Substitutions in a minibinder against protein-L-isoaspartate O-methyltransferase

The target is a bacterial protein-L-isoaspartate O-methyltransferase, an enzyme that helps repair damaged proteins. The site spans helices, strands and loops, with hydrophobic side chains bordered by charged groups and accessible backbone.

Target sequence: MSRLVNNLIRNGYLTSDPVIDAFSNDDLASQAEADIPLPIGYGQTISQPLTVAFMLELLDPRRGQNILDVGSGSGWTTGLLAHIVGDNGSVVAMEKIVELCEFGKKNVAKFNFLKKGIVEFHCESANDGFAKKAPYDRILVSASVKEIPLAFKQQLSIGGKMVIPVENKIWYVEKESAENFKIEKFPGFAFVPFVTNSSKY

Starting minibinder, 86 residues: SELEQKIKRAEFELLLVRNAYENESSMVREVYESFIEKYNYIMENFGGEMSPGQREYVLRMKRRADELYEAWLPQEAPRRARRRRQ

All structures and outcomes described here are computed predictions, untested by experiment. Each candidate makes one substitution in the parent, the best design so far.

The first candidate changes binder lysine 38 to valine in helix 2. The lysine hydrogen bonds to the backbone of target Lys185 and rests against Phe186. The variant is predicted to bind far more weakly than the parent. It has no reliable bound arrangement, possibly because the short, nonpolar valine cannot replace the lysine's link to the strand.

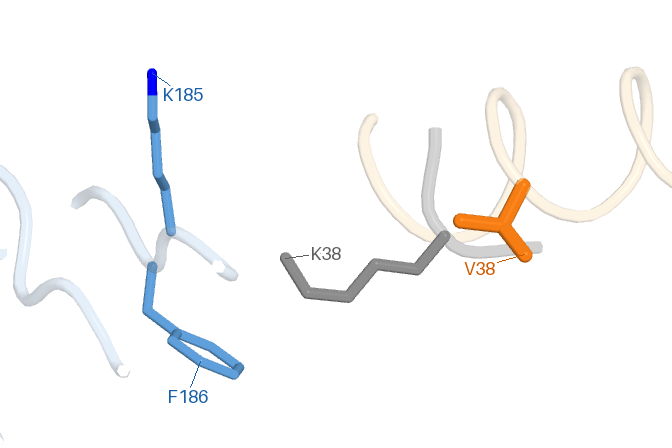
Lysine 38 (gray) to valine (orange), overlaid on the parent's pose, with target Lys185 and Phe186 (blue). Here and below, any dashes link polar atoms that lie close in one sampled model; only those that persist from model to model count as bonds in the text.

In helix 1, binder Glu13 only grazes target Lys185, Phe186 and Pro187. After changing glutamate 13 to methionine, predicted affinity is about the same. Methionine lies against target Phe186 and Pro187, but binder Leu16 loses contact with Phe186, so gain and loss may cancel.

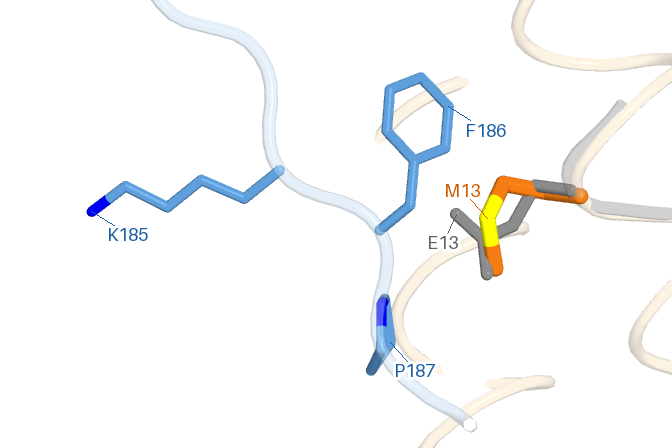
Glutamate 13 to methionine, with target Lys185, Phe186 and Pro187.

Binder Arg18, also in helix 1, hydrogen bonds to the backbone of target Asn11. If arginine 18 to leucine is introduced, binding is expected to weaken. Leucine makes no lasting contact, which suggests that the position needs arginine's reach and hydrogen bond donors.

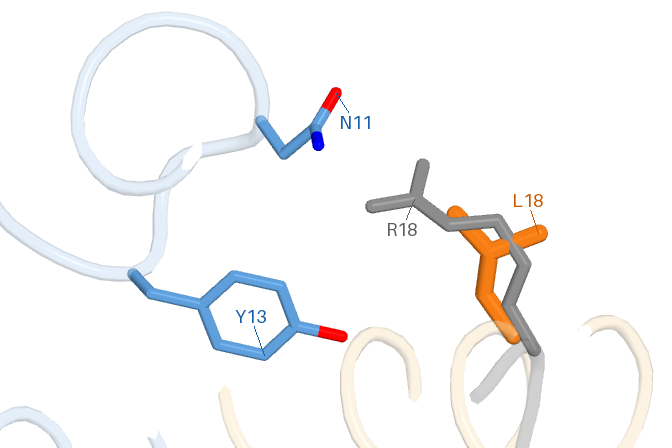
Arginine 18 to leucine, with target Asn11 and Tyr13.

The next candidate changes leucine 16 to tyrosine in binder helix 1, where the leucine sits against target Phe54, Phe186 and Phe189. The computed effect on binding is unfavorable. Tyrosine keeps target Phe54 but trades the other two rings for Tyr13, Ile46 and Leu50. Its bulk and hydroxyl may suit this hydrophobic pocket poorly.

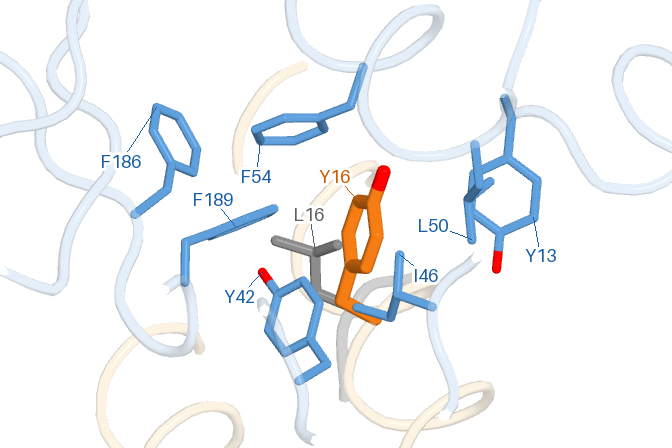
Leucine 16 to tyrosine, with target Tyr13, Ile46, Leu50, Phe54, Phe186 and Phe189.

Swapped into the parent at the same phenylalanine cluster, leucine 16 to methionine leaves modelled binding about unchanged. Methionine touches target Ile46 and Phe189, while binder Glu13 gains contact with target Phe186. A flexible nonpolar chain of similar size appears to be an adequate replacement.

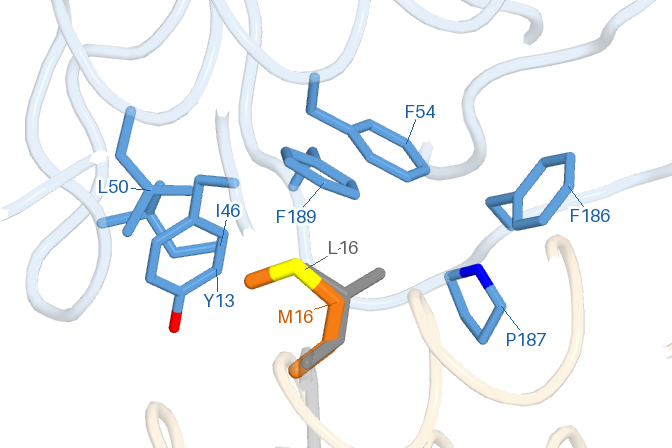
Leucine 16 to methionine, with target Ile46, Phe54, Phe186 and Phe189.

Binder Glu24, in the loop between helices 1 and 2, has no persistent contact with the target. The glutamate 24 to tyrosine variant is predicted to be a much weaker binder than the parent. Its placement on the target is uncertain, and the contacts do not explain the loss.

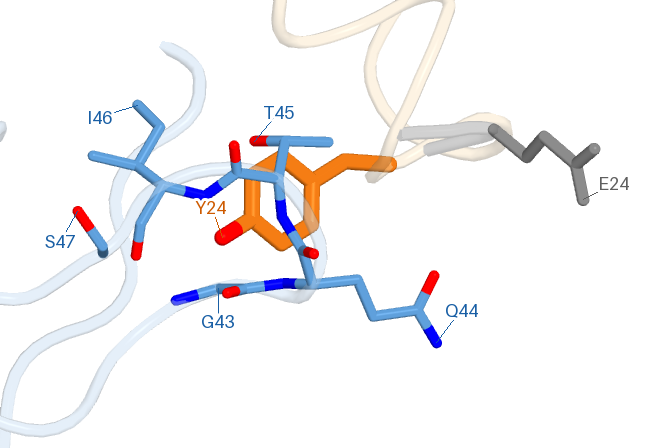
Glutamate 24 to tyrosine, overlaid on the parent's pose, with target Gly43 through Ser47.

After changing the same loop residue, glutamate 24, to phenylalanine, computed affinity is far below the parent's. Again no dependable complex emerges, so the tyrosine hydroxyl is unlikely to be the cause. The glutamate may support the loop's shape, or an aromatic ring may obstruct docking.

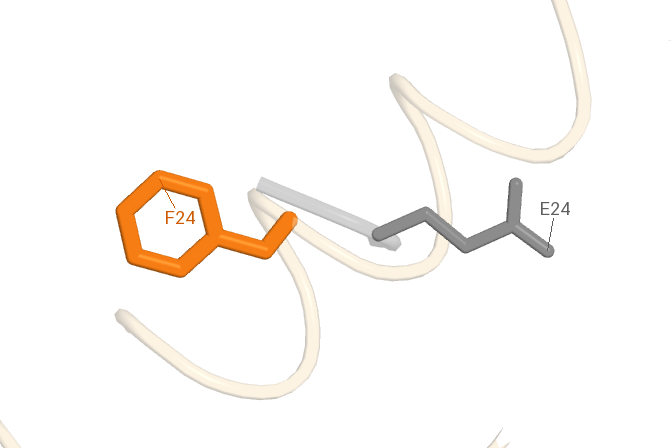
Glutamate 24 to phenylalanine, with no target residue near enough to draw.

Another candidate returns to binder Lys38 and its contacts with target Lys185 and Phe186. If lysine 38 to threonine is introduced, binding is predicted to weaken greatly. The binder finds no well-defined position. Threonine can form hydrogen bonds, but is probably too short to reach the strand.

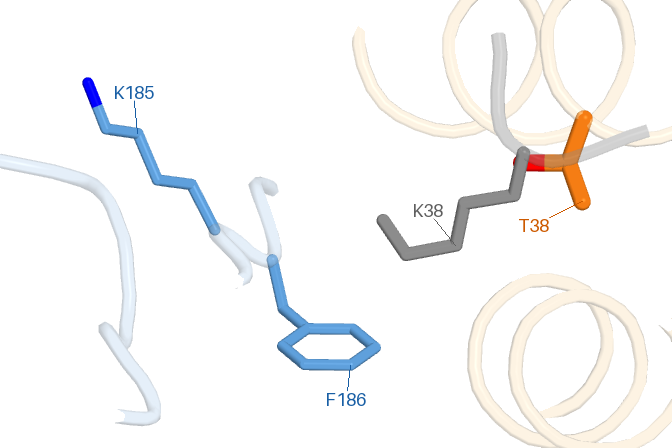
Lysine 38 to threonine, with target Lys185 and Phe186.

Glutamate 11 to arginine replaces a residue in binder helix 1 that does not consistently touch the target. The predicted effect on binding is favorable, and this candidate becomes the parent. Arginine hydrogen bonds to the backbone of target Gly12, and binder Glu13 gains contact with target Phe186. The likely advantage is that arginine can donate to a backbone carbonyl, which glutamate cannot.

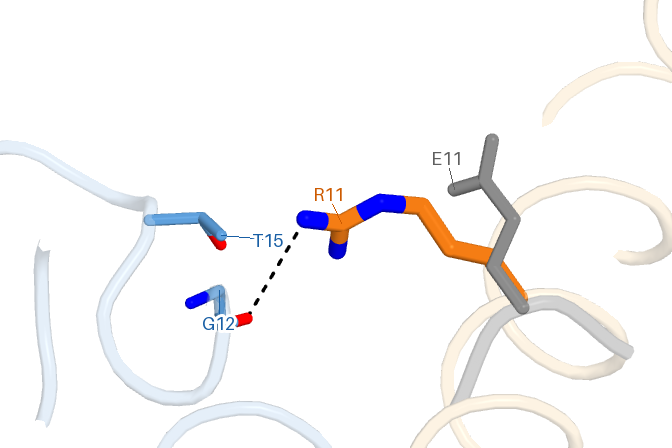
Glutamate 11 to arginine, with target Gly12 and Thr15.

One helical turn away, binder Leu15 lies against target Gly12 and Tyr13 and makes a backbone hydrogen bond to Tyr13. Placed in the parent, leucine 15 to threonine impairs predicted binding. Threonine keeps both interactions with target Tyr13, but neither it nor binder Arg11 now engages Gly12. Leucine's larger nonpolar surface may help seat the helix against this loop.

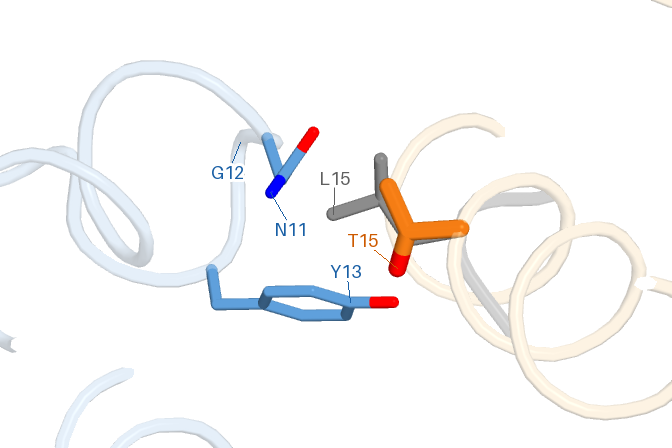
Leucine 15 to threonine, with target Asn11, Gly12 and Tyr13.

Lysine 38 to methionine puts a chain of similar length at the binder's contact with target Lys185 and Phe186. This variant is modelled as a far weaker binder than the parent. Methionine holds no stable contact, and binder Arg9 loses its packing against target Tyr172, although binder Gln5 gains a hydrogen bond to target Lys182. Taken with valine and threonine, this suggests that both lysine's length and its charged amino group matter.

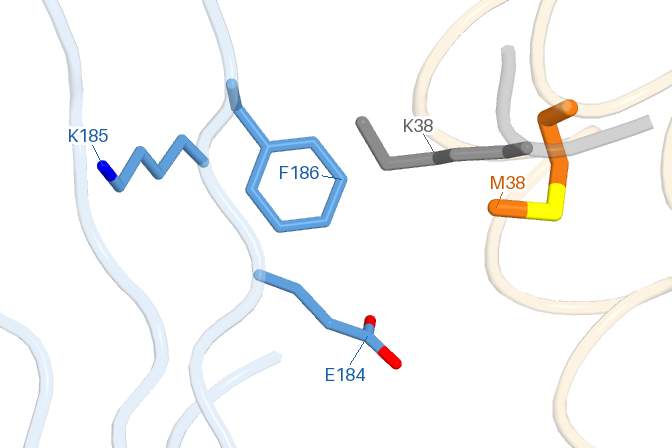
Lysine 38 to methionine, with target Glu184, Lys185 and Phe186.

Binder Ala20, in helix 1, makes no sustained target contact. After changing alanine 20 to histidine, predicted affinity is higher, and the substitution is carried forward. Histidine meets target Ile46 and Gly188 and hydrogen bonds to the Gly188 backbone, apparently bridging two loops beyond alanine's reach. Elsewhere, binder Lys38 gains contact with target Glu184, while binder Leu16 loses target Phe186.

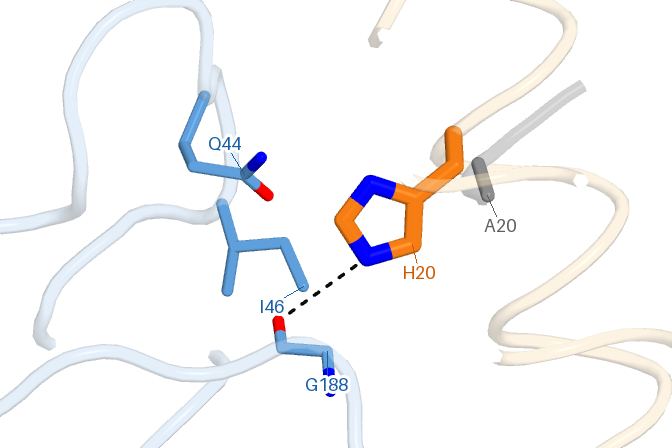
Alanine 20 to histidine, with target Gln44, Ile46 and Gly188.

Binder Arg9, in helix 1, lies across target Tyr172, Glu184 and Phe186, with a hydrogen bond to the tyrosine and a salt bridge to the glutamate. If arginine 9 to phenylalanine is introduced, binding is expected to improve, and this candidate becomes the parent. The ring touches the same residues plus target Leu58. Binder Gln5 gains hydrogen bonds to target Tyr172, Glu174 and Lys182, while binder Glu13 loses target Phe186. Aromatic packing and the nearby polar bonds plausibly outweigh the lost arginine interactions.

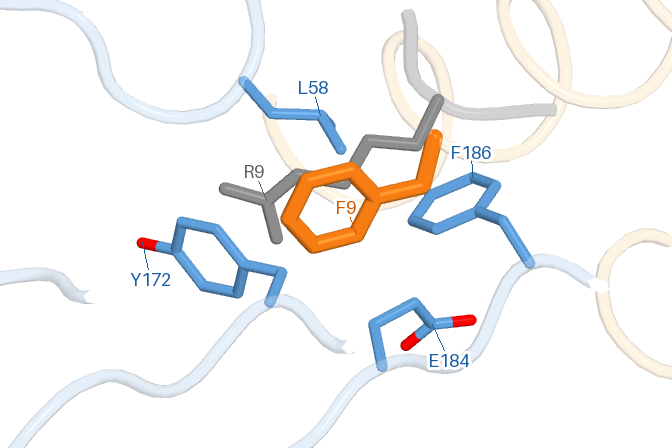
Arginine 9 to phenylalanine, with target Leu58, Tyr172, Glu184 and Phe186.

Ala77 sits in a loop near the binder's C terminus, without regular target contact. Swapped into the parent, alanine 77 to arginine does not appreciably alter computed binding and is not retained. Binder Asn23 gains contact with target Thr45, but the arginine itself stays unengaged, which probably explains the neutral result.

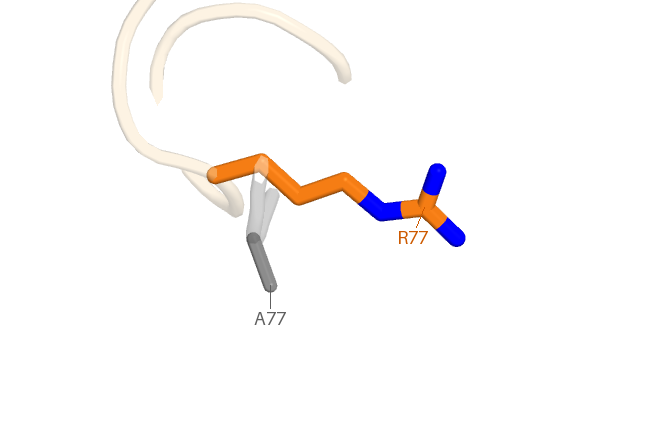
Alanine 77 to arginine, with no target residue near enough to draw.

Leucine 16 to tyrosine recurs in the current parent, where the binder's leucine contacts target Phe54, Phe186 and Phe189. The predicted effect on binding is unfavorable. Tyrosine keeps target Phe54 and Phe189 and adds Tyr13, Ile46 and Leu50, but again loses Phe186. Fit within the pocket seems to matter more than breadth of contact.

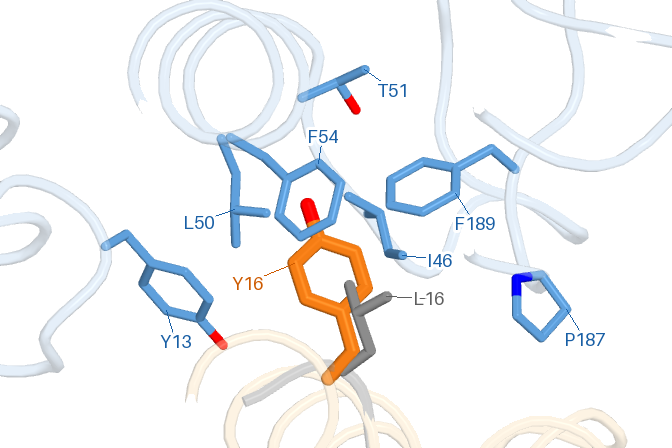
Leucine 16 to tyrosine, with target Tyr13, Ile46, Leu50, Phe54 and Phe189.

The best design combines glutamate 11 to arginine, alanine 20 to histidine and arginine 9 to phenylalanine. It is predicted to bind far better than the start, with a confidently modelled interface.

Final sequence: SELEQKIKFARFELLLVRNHYENESSMVREVYESFIEKYNYIMENFGGEMSPGQREYVLRMKRRADELYEAWLPQEAPRRARRRRQ

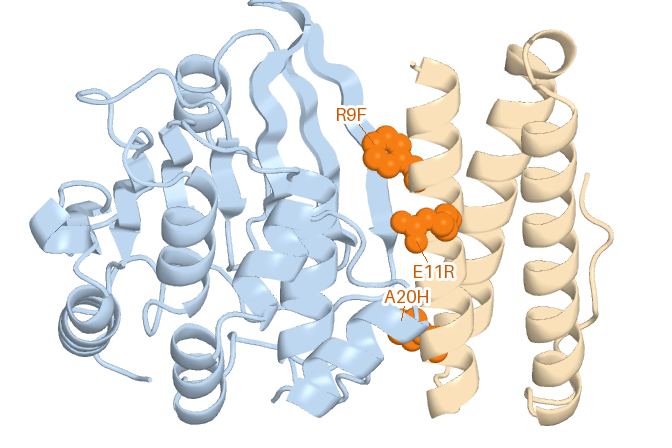
The final complex, with the target pale blue, the binder pale orange and the substituted side chains as orange spheres.

The predictions favor a hydrophobic face on binder helix 1, with Phe9, Phe12 and Leu16 covering the target patch around Phe54, Leu58, Phe186 and Phe189, and binder Leu15 against target Tyr13. Binder position 9 suits an aromatic ring, and position 16 takes leucine or methionine. Around this core, they favor hydrogen bond donors that reach the target backbone: binder Arg11 to Gly12, Arg18 to Asn11, His20 to Gly188 and especially Lys38 to Lys185. Within the binder, they disfavor threonine at 15, tyrosine at 16 and leucine at 18, and most strongly an aromatic ring in place of Glu24 or valine, threonine or methionine in place of Lys38.